A binder at this site on the HIT family protein from Hellea sp. has to cover a surface of mixed chemistry, made largely of loops. Aromatic rings and prolines lie among histidines, small polar side chains and exposed backbone, and any polar group that gets buried needs a partner to replace the water it loses. All the structures here are computed, so read every effect on binding as a prediction, with no measurement behind it.

Target sequence: MPLLDDYNNDNVFAKIIRGEMPCYRIYEDESVLSFLDIFPQSEGHAIVIPKKPSRNLLGLNSKDIGRVFGAVQRISKAVNNSLSPDGIIITQLNGSAAGQTVFHSHVHIIPCYNERIIINHNDKKPKMDEEKLSILAKKIASKL

Starting 64-residue minibinder: MTIEEILKALFIPDMANLKRQLIEAYKEGDYDEAIEIAKMMEDYNDDERAKEQLRELMELLKKQ

Predicted complex (target, then binder):
Amino acid sequence: MPLLDDYNNDNVFAKIIRGEMPCYRIYEDESVLSFLDIFPQSEGHAIVIPKKPSRNLLGLNSKDIGRVFGAVQRISKAVNNSLSPDGIIITQLNGSAAGQTVFHSHVHIIPCYNERIIINHNDKKPKMDEEKLSILAKKIASKL
Amino acid sequence: MTIEEILKALFIPDMANLKRQLIEAYKEGDYDEAIEIAKMMEDYNDDERAKEQLRELMELLKKQ
């Protein structure tokens, strides 16, 4: 898909911004919303999105970039202080060819832990337990 | 394409953990769970090419 295609406001992140779908919120201001990924790659996997409609990074101006990545830094510090990961991956994908699946600009914050327990999520479900997600979001938010 | 070929070709790093769980369910013969995971991946995906791959995968899994 072309990187310059029109924004479609029916995507799941747009629905979350409008309150049409729930999320496990970590942080919110007038420009940015952050919440836990419900299909996390690791414990504390968070997502940061601009509230402004944009399909990918190319559609954001420098002010939006600053607000989004300022929040990414702040939330990453909160993740570090609450969960003590050994590293953090920050990823942002533009277009399906690069692996973007939701066509609303978003940044992943993926905590990494040296222990290698491939199946030790204790989560045999595709979707993480709702109560655990609520507790985890509050734990991270407490360190903002 | 075979199930294994689709799973290998499916490029969705945003859903890497779901893909891993799907592959695990398939290898364990838990085809109903594999179908459920694939459906969740399809429902949350805006990429029509990936959705078509996931639909084909679900059809093949139903024949298992």

Each candidate is compared with the parent sequence, meaning the best design so far. Residues belong to the binder unless labeled as the target's.

The first candidate is P13L/D14M. P13 rests on target G99 and makes a backbone hydrogen bond to target Q41, while D14 hydrogen-bonds to target T101, H106 and H108. The predicted effect is strongly negative, and no reliable pose emerges. Methionine cannot reproduce that polar network, and losing proline may also loosen the loop.

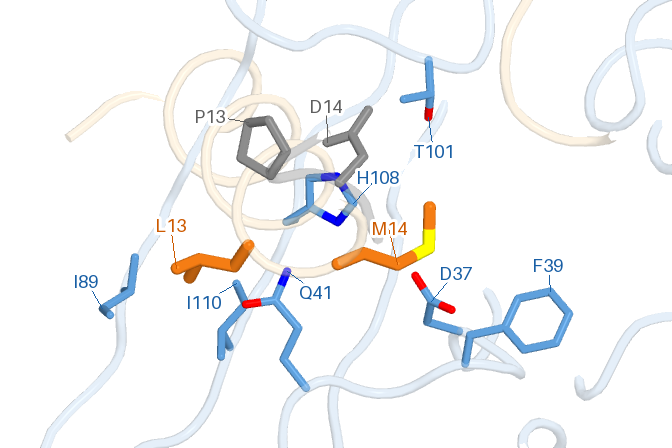
P13L/D14M overlaid on the parent pose near target Q41, T101 and H108, with old side chains gray, new ones orange and target residues blue. Here and below, any dashes link polar atoms that lie close in one sampled model; some don't hold up in repeat predictions, and the text doesn't count them.

In M40I/D47V, M40 starts against target F39 and P126, and D47 against target S96. This pair is predicted to bind far worse, with no dependable placement. Both new side chains branch close to the backbone, which could strain the helix or the loop, but their effects cannot be separated here.

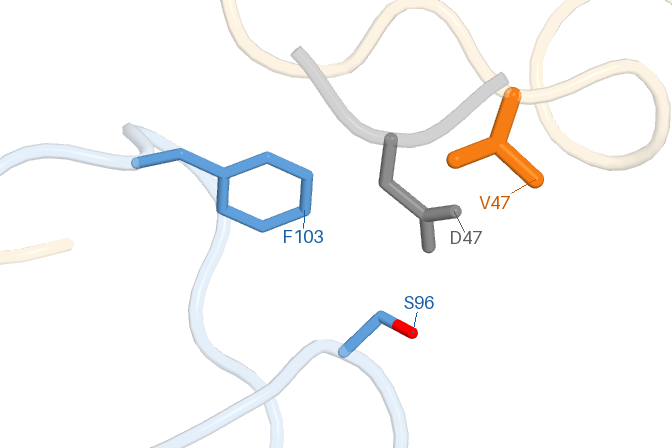
D47V on the parent pose, beside target S96 and F103.

E33R/N45T changes a glutamate that grazes target K124 and an asparagine lying against target T101. It is predicted to be helpful. R33 hydrogen-bonds to the backbone of target K124, T45 to that of target T101, and Q21 gains a bond to that of target P126. Either mutation could contribute by satisfying exposed backbone, and both enter the parent sequence.

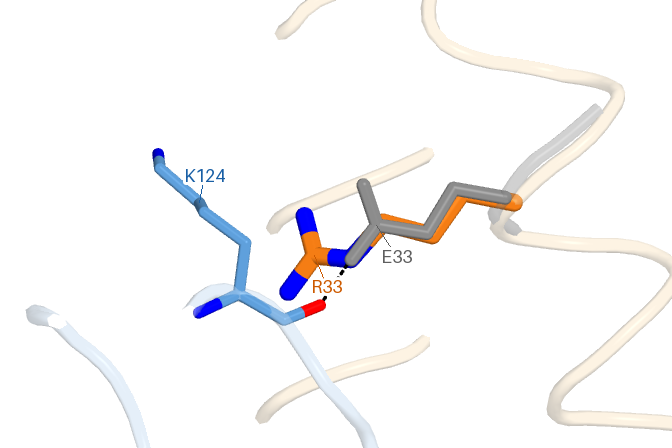
E33R with target K124.

Next comes A16S/Q21D. A16 only brushes target Q41, whereas Q21 contacts target P126 and bonds to its backbone. The candidate is predicted to destabilize the complex. S16 adds little, and D21 loses the hydrogen bond, while I37 and M40 also lose contact with that proline. Aspartate is probably too short, and it cannot donate a hydrogen bond as glutamine does.

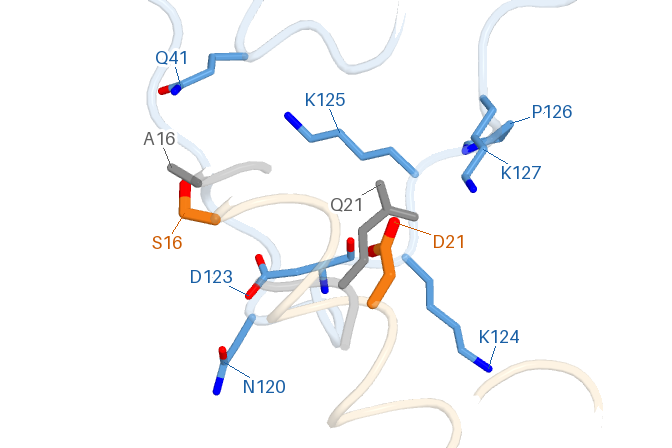
A16S/Q21D with target Q41, P126 and K127.

D14N/Y44E alters the aspartate bonded to target T101, H106 and H108, along with a tyrosine touching target V12, F39 and V102. Predicted binding is much worse, and the pose becomes uncertain. Asparagine removes a charge that may suit the histidines, while glutamate puts one into a greasy patch. Either could be costly.

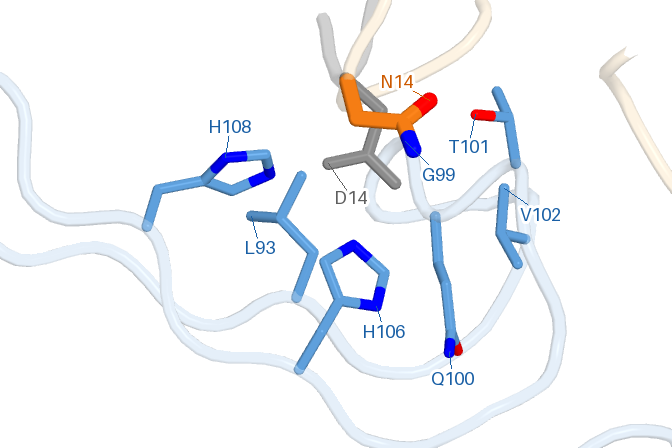
D14N overlaid on the parent pose, near target T101, H106 and H108.

With I12K/D46K, the residues replaced are I12, against target T101, and D46, which touches target N11, V102 and F103 and bonds to the backbone of target T101 and F103. The change is predicted to be very harmful, leaving no convincing pose. Lysine likely fits poorly where a short carboxylate meets backbone, though K12 may share the blame.

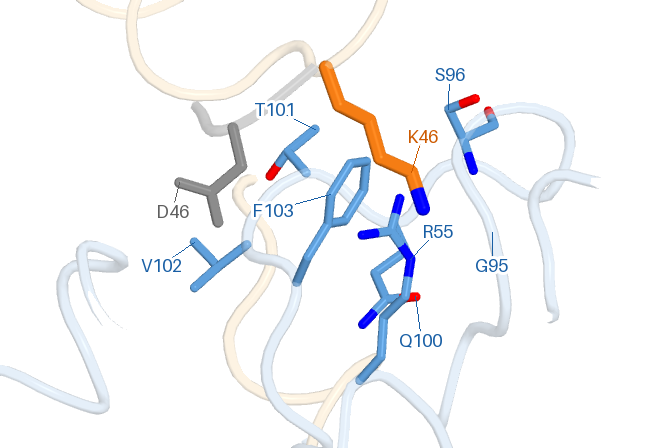
D46K on the parent pose, with target T101, V102 and F103.

E28W/D47E takes out a salt bridge between E28 and target K124 and lengthens the acid beside target S96. The predicted effect is large and negative. W28 finds no steady partner. E47 contacts target S96 and F103, but D46 loses target V102 and Q21 loses its hydrogen bond. The missing charge pair and a displaced loop are both plausible causes.

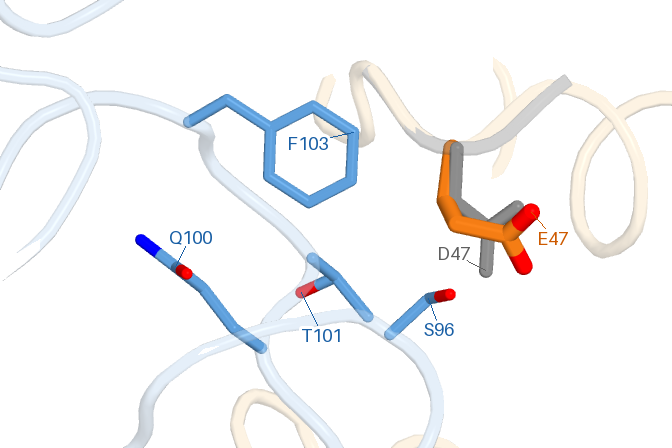
D47E beside target S96 and F103.

E24L/D46F pairs E24, which has no steady target contact, with D46 and its bonds to the target backbone. It is predicted to bind much worse, and cannot be placed reliably. Phenylalanine, like lysine, is bulky and lacks the carboxylate, which suggests a need for aspartate at 46 without isolating it.

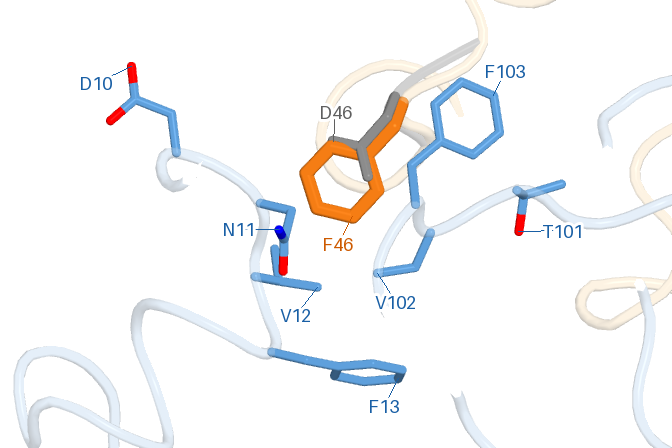
D46F overlaid on the parent pose, near target N11, V102 and F103.

In N17S/E24Q, N17 begins with a hydrogen bond to the backbone of target P40, and E24 again has no lasting partner. The pair is predicted to be harmless but no improvement, so the parent sequence stays. S17 keeps the bond and touches target Q41, while Q24 remains unengaged. A small hydroxyl seems enough at 17.

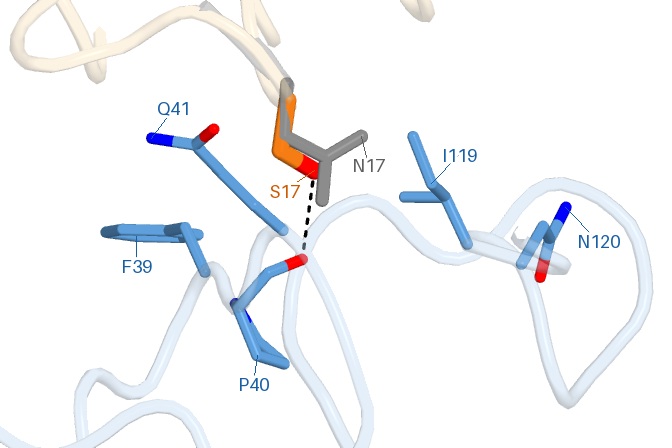
N17S with target P40 and Q41.

F11N/N17S combines that serine, again replacing the asparagine bonded to target P40, with removal of a ring lying across target A97, A98 and G99. This is predicted to stabilize the complex, and both mutations are kept. N11 bonds to the backbone of target A97, S17 behaves as before, and D47 gains a bond to target S96. Since N17S was neutral alongside E24Q, F11N is the likelier contributor, perhaps because this shallow stretch offers a ring little burial.

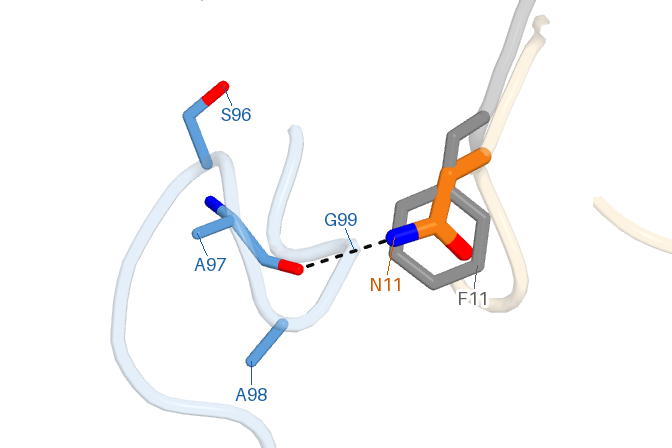
F11N with target A97, A98 and G99.

L18Y/Y44W enlarges L18, which touches target F39, and Y44, which touches target V12, F39 and V102. It is predicted to be highly harmful. Y18 still meets target F39, but W44 contacts target V12 and I38, giving up the other two partners. Q21 also loses packing against target P126, so the extra bulk may be shifting the helices.

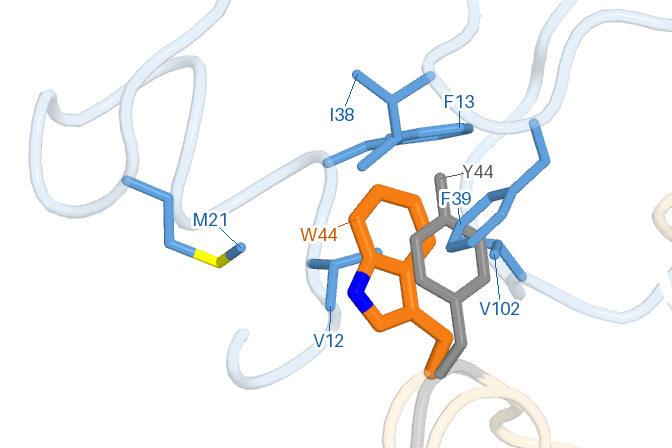
Y44W among target V12, I38, F39 and V102.

I12V/M40I changes I12, against target T101, and M40, against target F39 and P126. The predicted effect is positive, giving a new parent sequence. Both new residues keep the same partners and D47 loses its hydrogen bond to target S96, so the contacts don't explain the gain. Isoleucine is evidently acceptable at 40 here, which casts suspicion on D47V in the earlier M40I/D47V candidate.

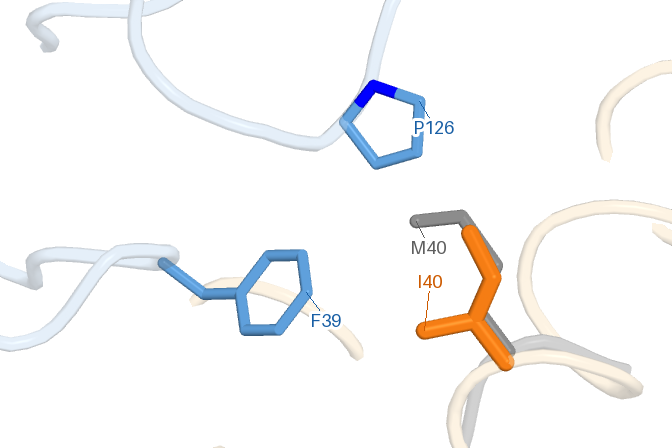
M40I with target F39 and P126.

R33L/D47V replaces an arginine that now only skims target K124 and the aspartate lying against target S96 and F103. Binding is predicted to be far worse, with no trustworthy pose. Given how little R33 touches, the valine is the stronger suspect.

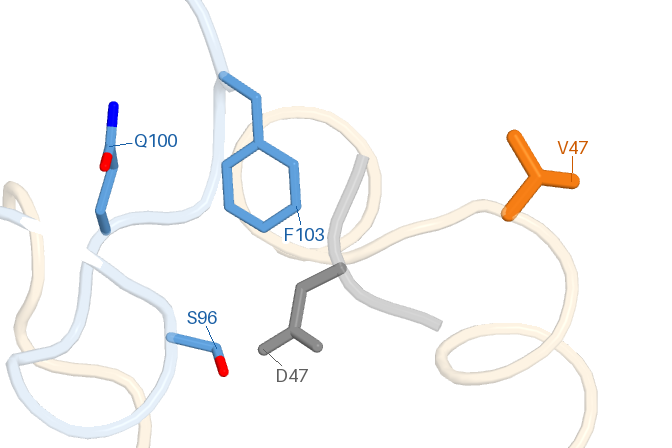
D47V overlaid on the parent pose, near target S96, Q100 and F103.

E36K/D47V makes the same swap beside target S96 and F103, and reverses the charge of E36, which scarcely reaches target P126. The predicted effect is again strongly negative and the placement unresolved. The shared valine may distort the loop that also carries T45 and D46.

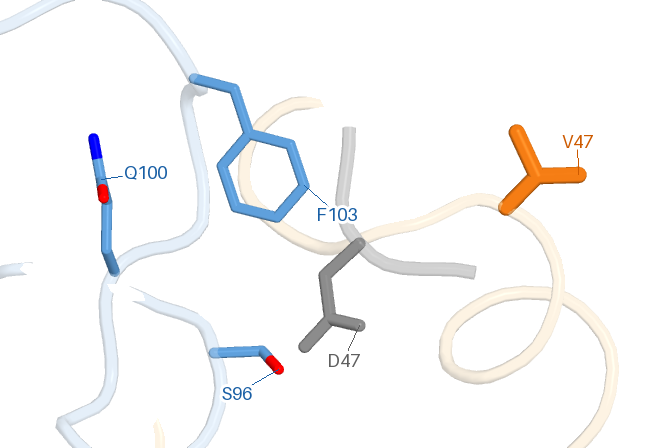
D47V on the parent pose, beside target S96 and F103.

In D43F/D47V, D43 has no persistent target contact, and D47 has the same two neighbors. This candidate is predicted to destabilize the complex severely, and it too lacks a credible pose. D47V is never tested alone, but the same result with four different companions argues strongly against it.

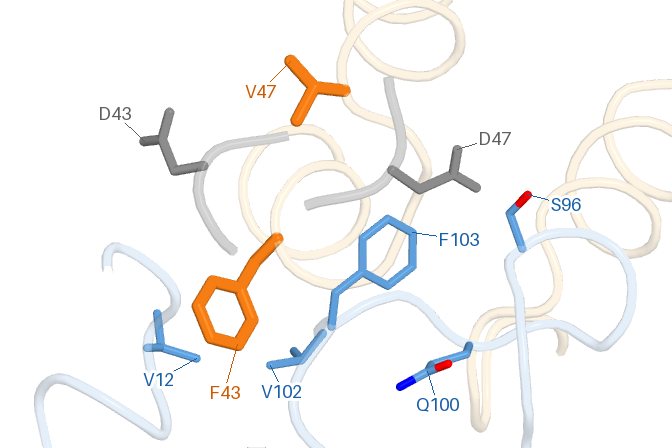
D43F/D47V overlaid on the parent pose, with target V12, S96, V102 and F103.

N11F/T45N restores two starting residues. In the parent sequence, N11 only lightly touches target S96 through G99, and T45 bonds to the backbone of target T101. The reversal is predicted to be harmful. F11 contacts target A98 and G99, N45 lacks the hydrogen bond, and Y44 loses target V102. This supports N11 and T45 as a pair, without dividing the credit.

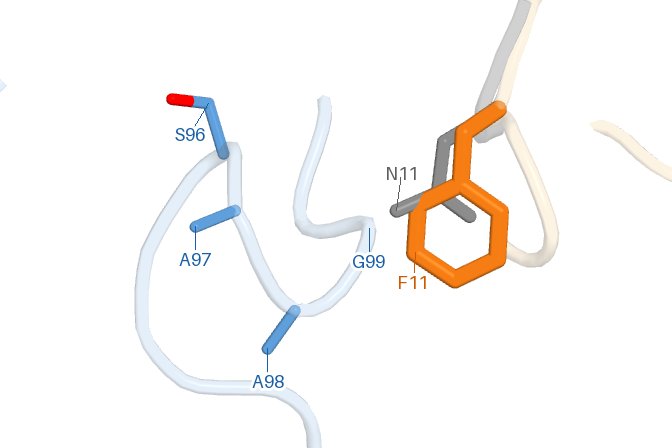
N11F with target A98 and G99.

I37S/D47N changes I37, against target P126, and D47, against target S96 and F103. It is predicted to bind worse. S37 hardly reaches the proline, although E36 now contacts it, and N47 keeps only target S96. Reduced nonpolar cover or the lost charge could account for the decline.

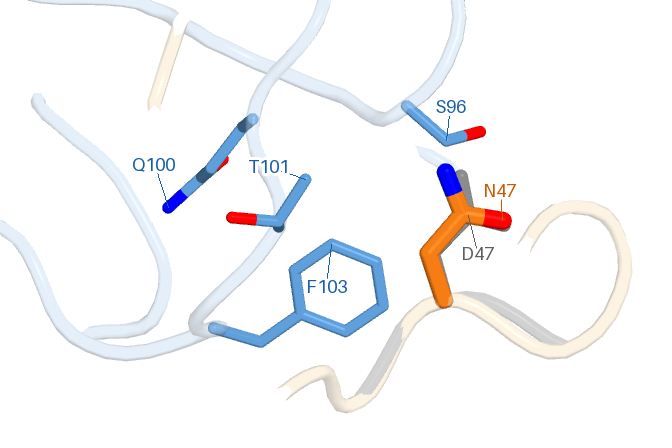
D47N near target S96 and F103.

The best design overall carries F11N/I12V/N17S/E33R/M40I/N45T. It is predicted to bind far better than the starting design, and its interface is modeled with confidence.

Final sequence: MTIEEILKALNVPDMASLKRQLIEAYKEGDYDRAIEIAKIMEDYTDDERAKEQLRELMELLKKQ

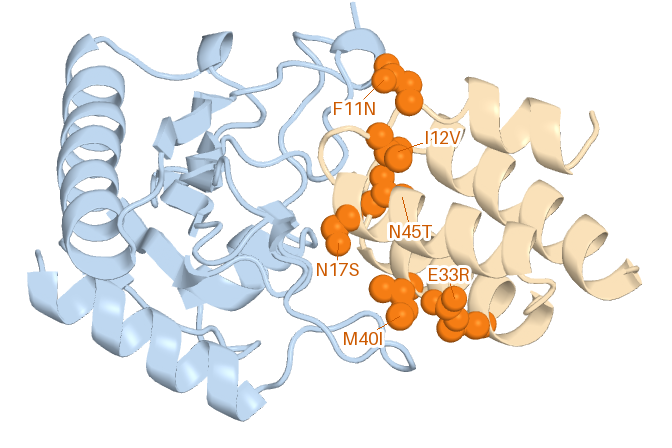
The final complex, with the target pale blue, the binder pale orange and side chains that differ from the start as orange spheres.

The predictions favor a binder that grips the target loop around T101 with short polar side chains: aspartate at 14 for target T101, H106 and H108, and threonine at 45 and aspartate at 46 for the loop's backbone. They also favor aspartate at 47 beside target S96 and F103, asparagine at 11, and P13 left in place. Serine or asparagine at 17 and glutamine at 21 supply further bonds to the target backbone.

The nonpolar part of the site appears to want a close fit, with L18, I37 and I40 covering target F39 and P126, Y44 spanning target V12, F39 and V102, and V12 resting on target T101. Because mutations come in pairs, these individual preferences are inferences. The predictions argue against replacing the three loop aspartates, especially with bulky or hydrophobic residues, and against enlarging 18 and 44 together, shortening 21 or 37, or trading E28 for tryptophan.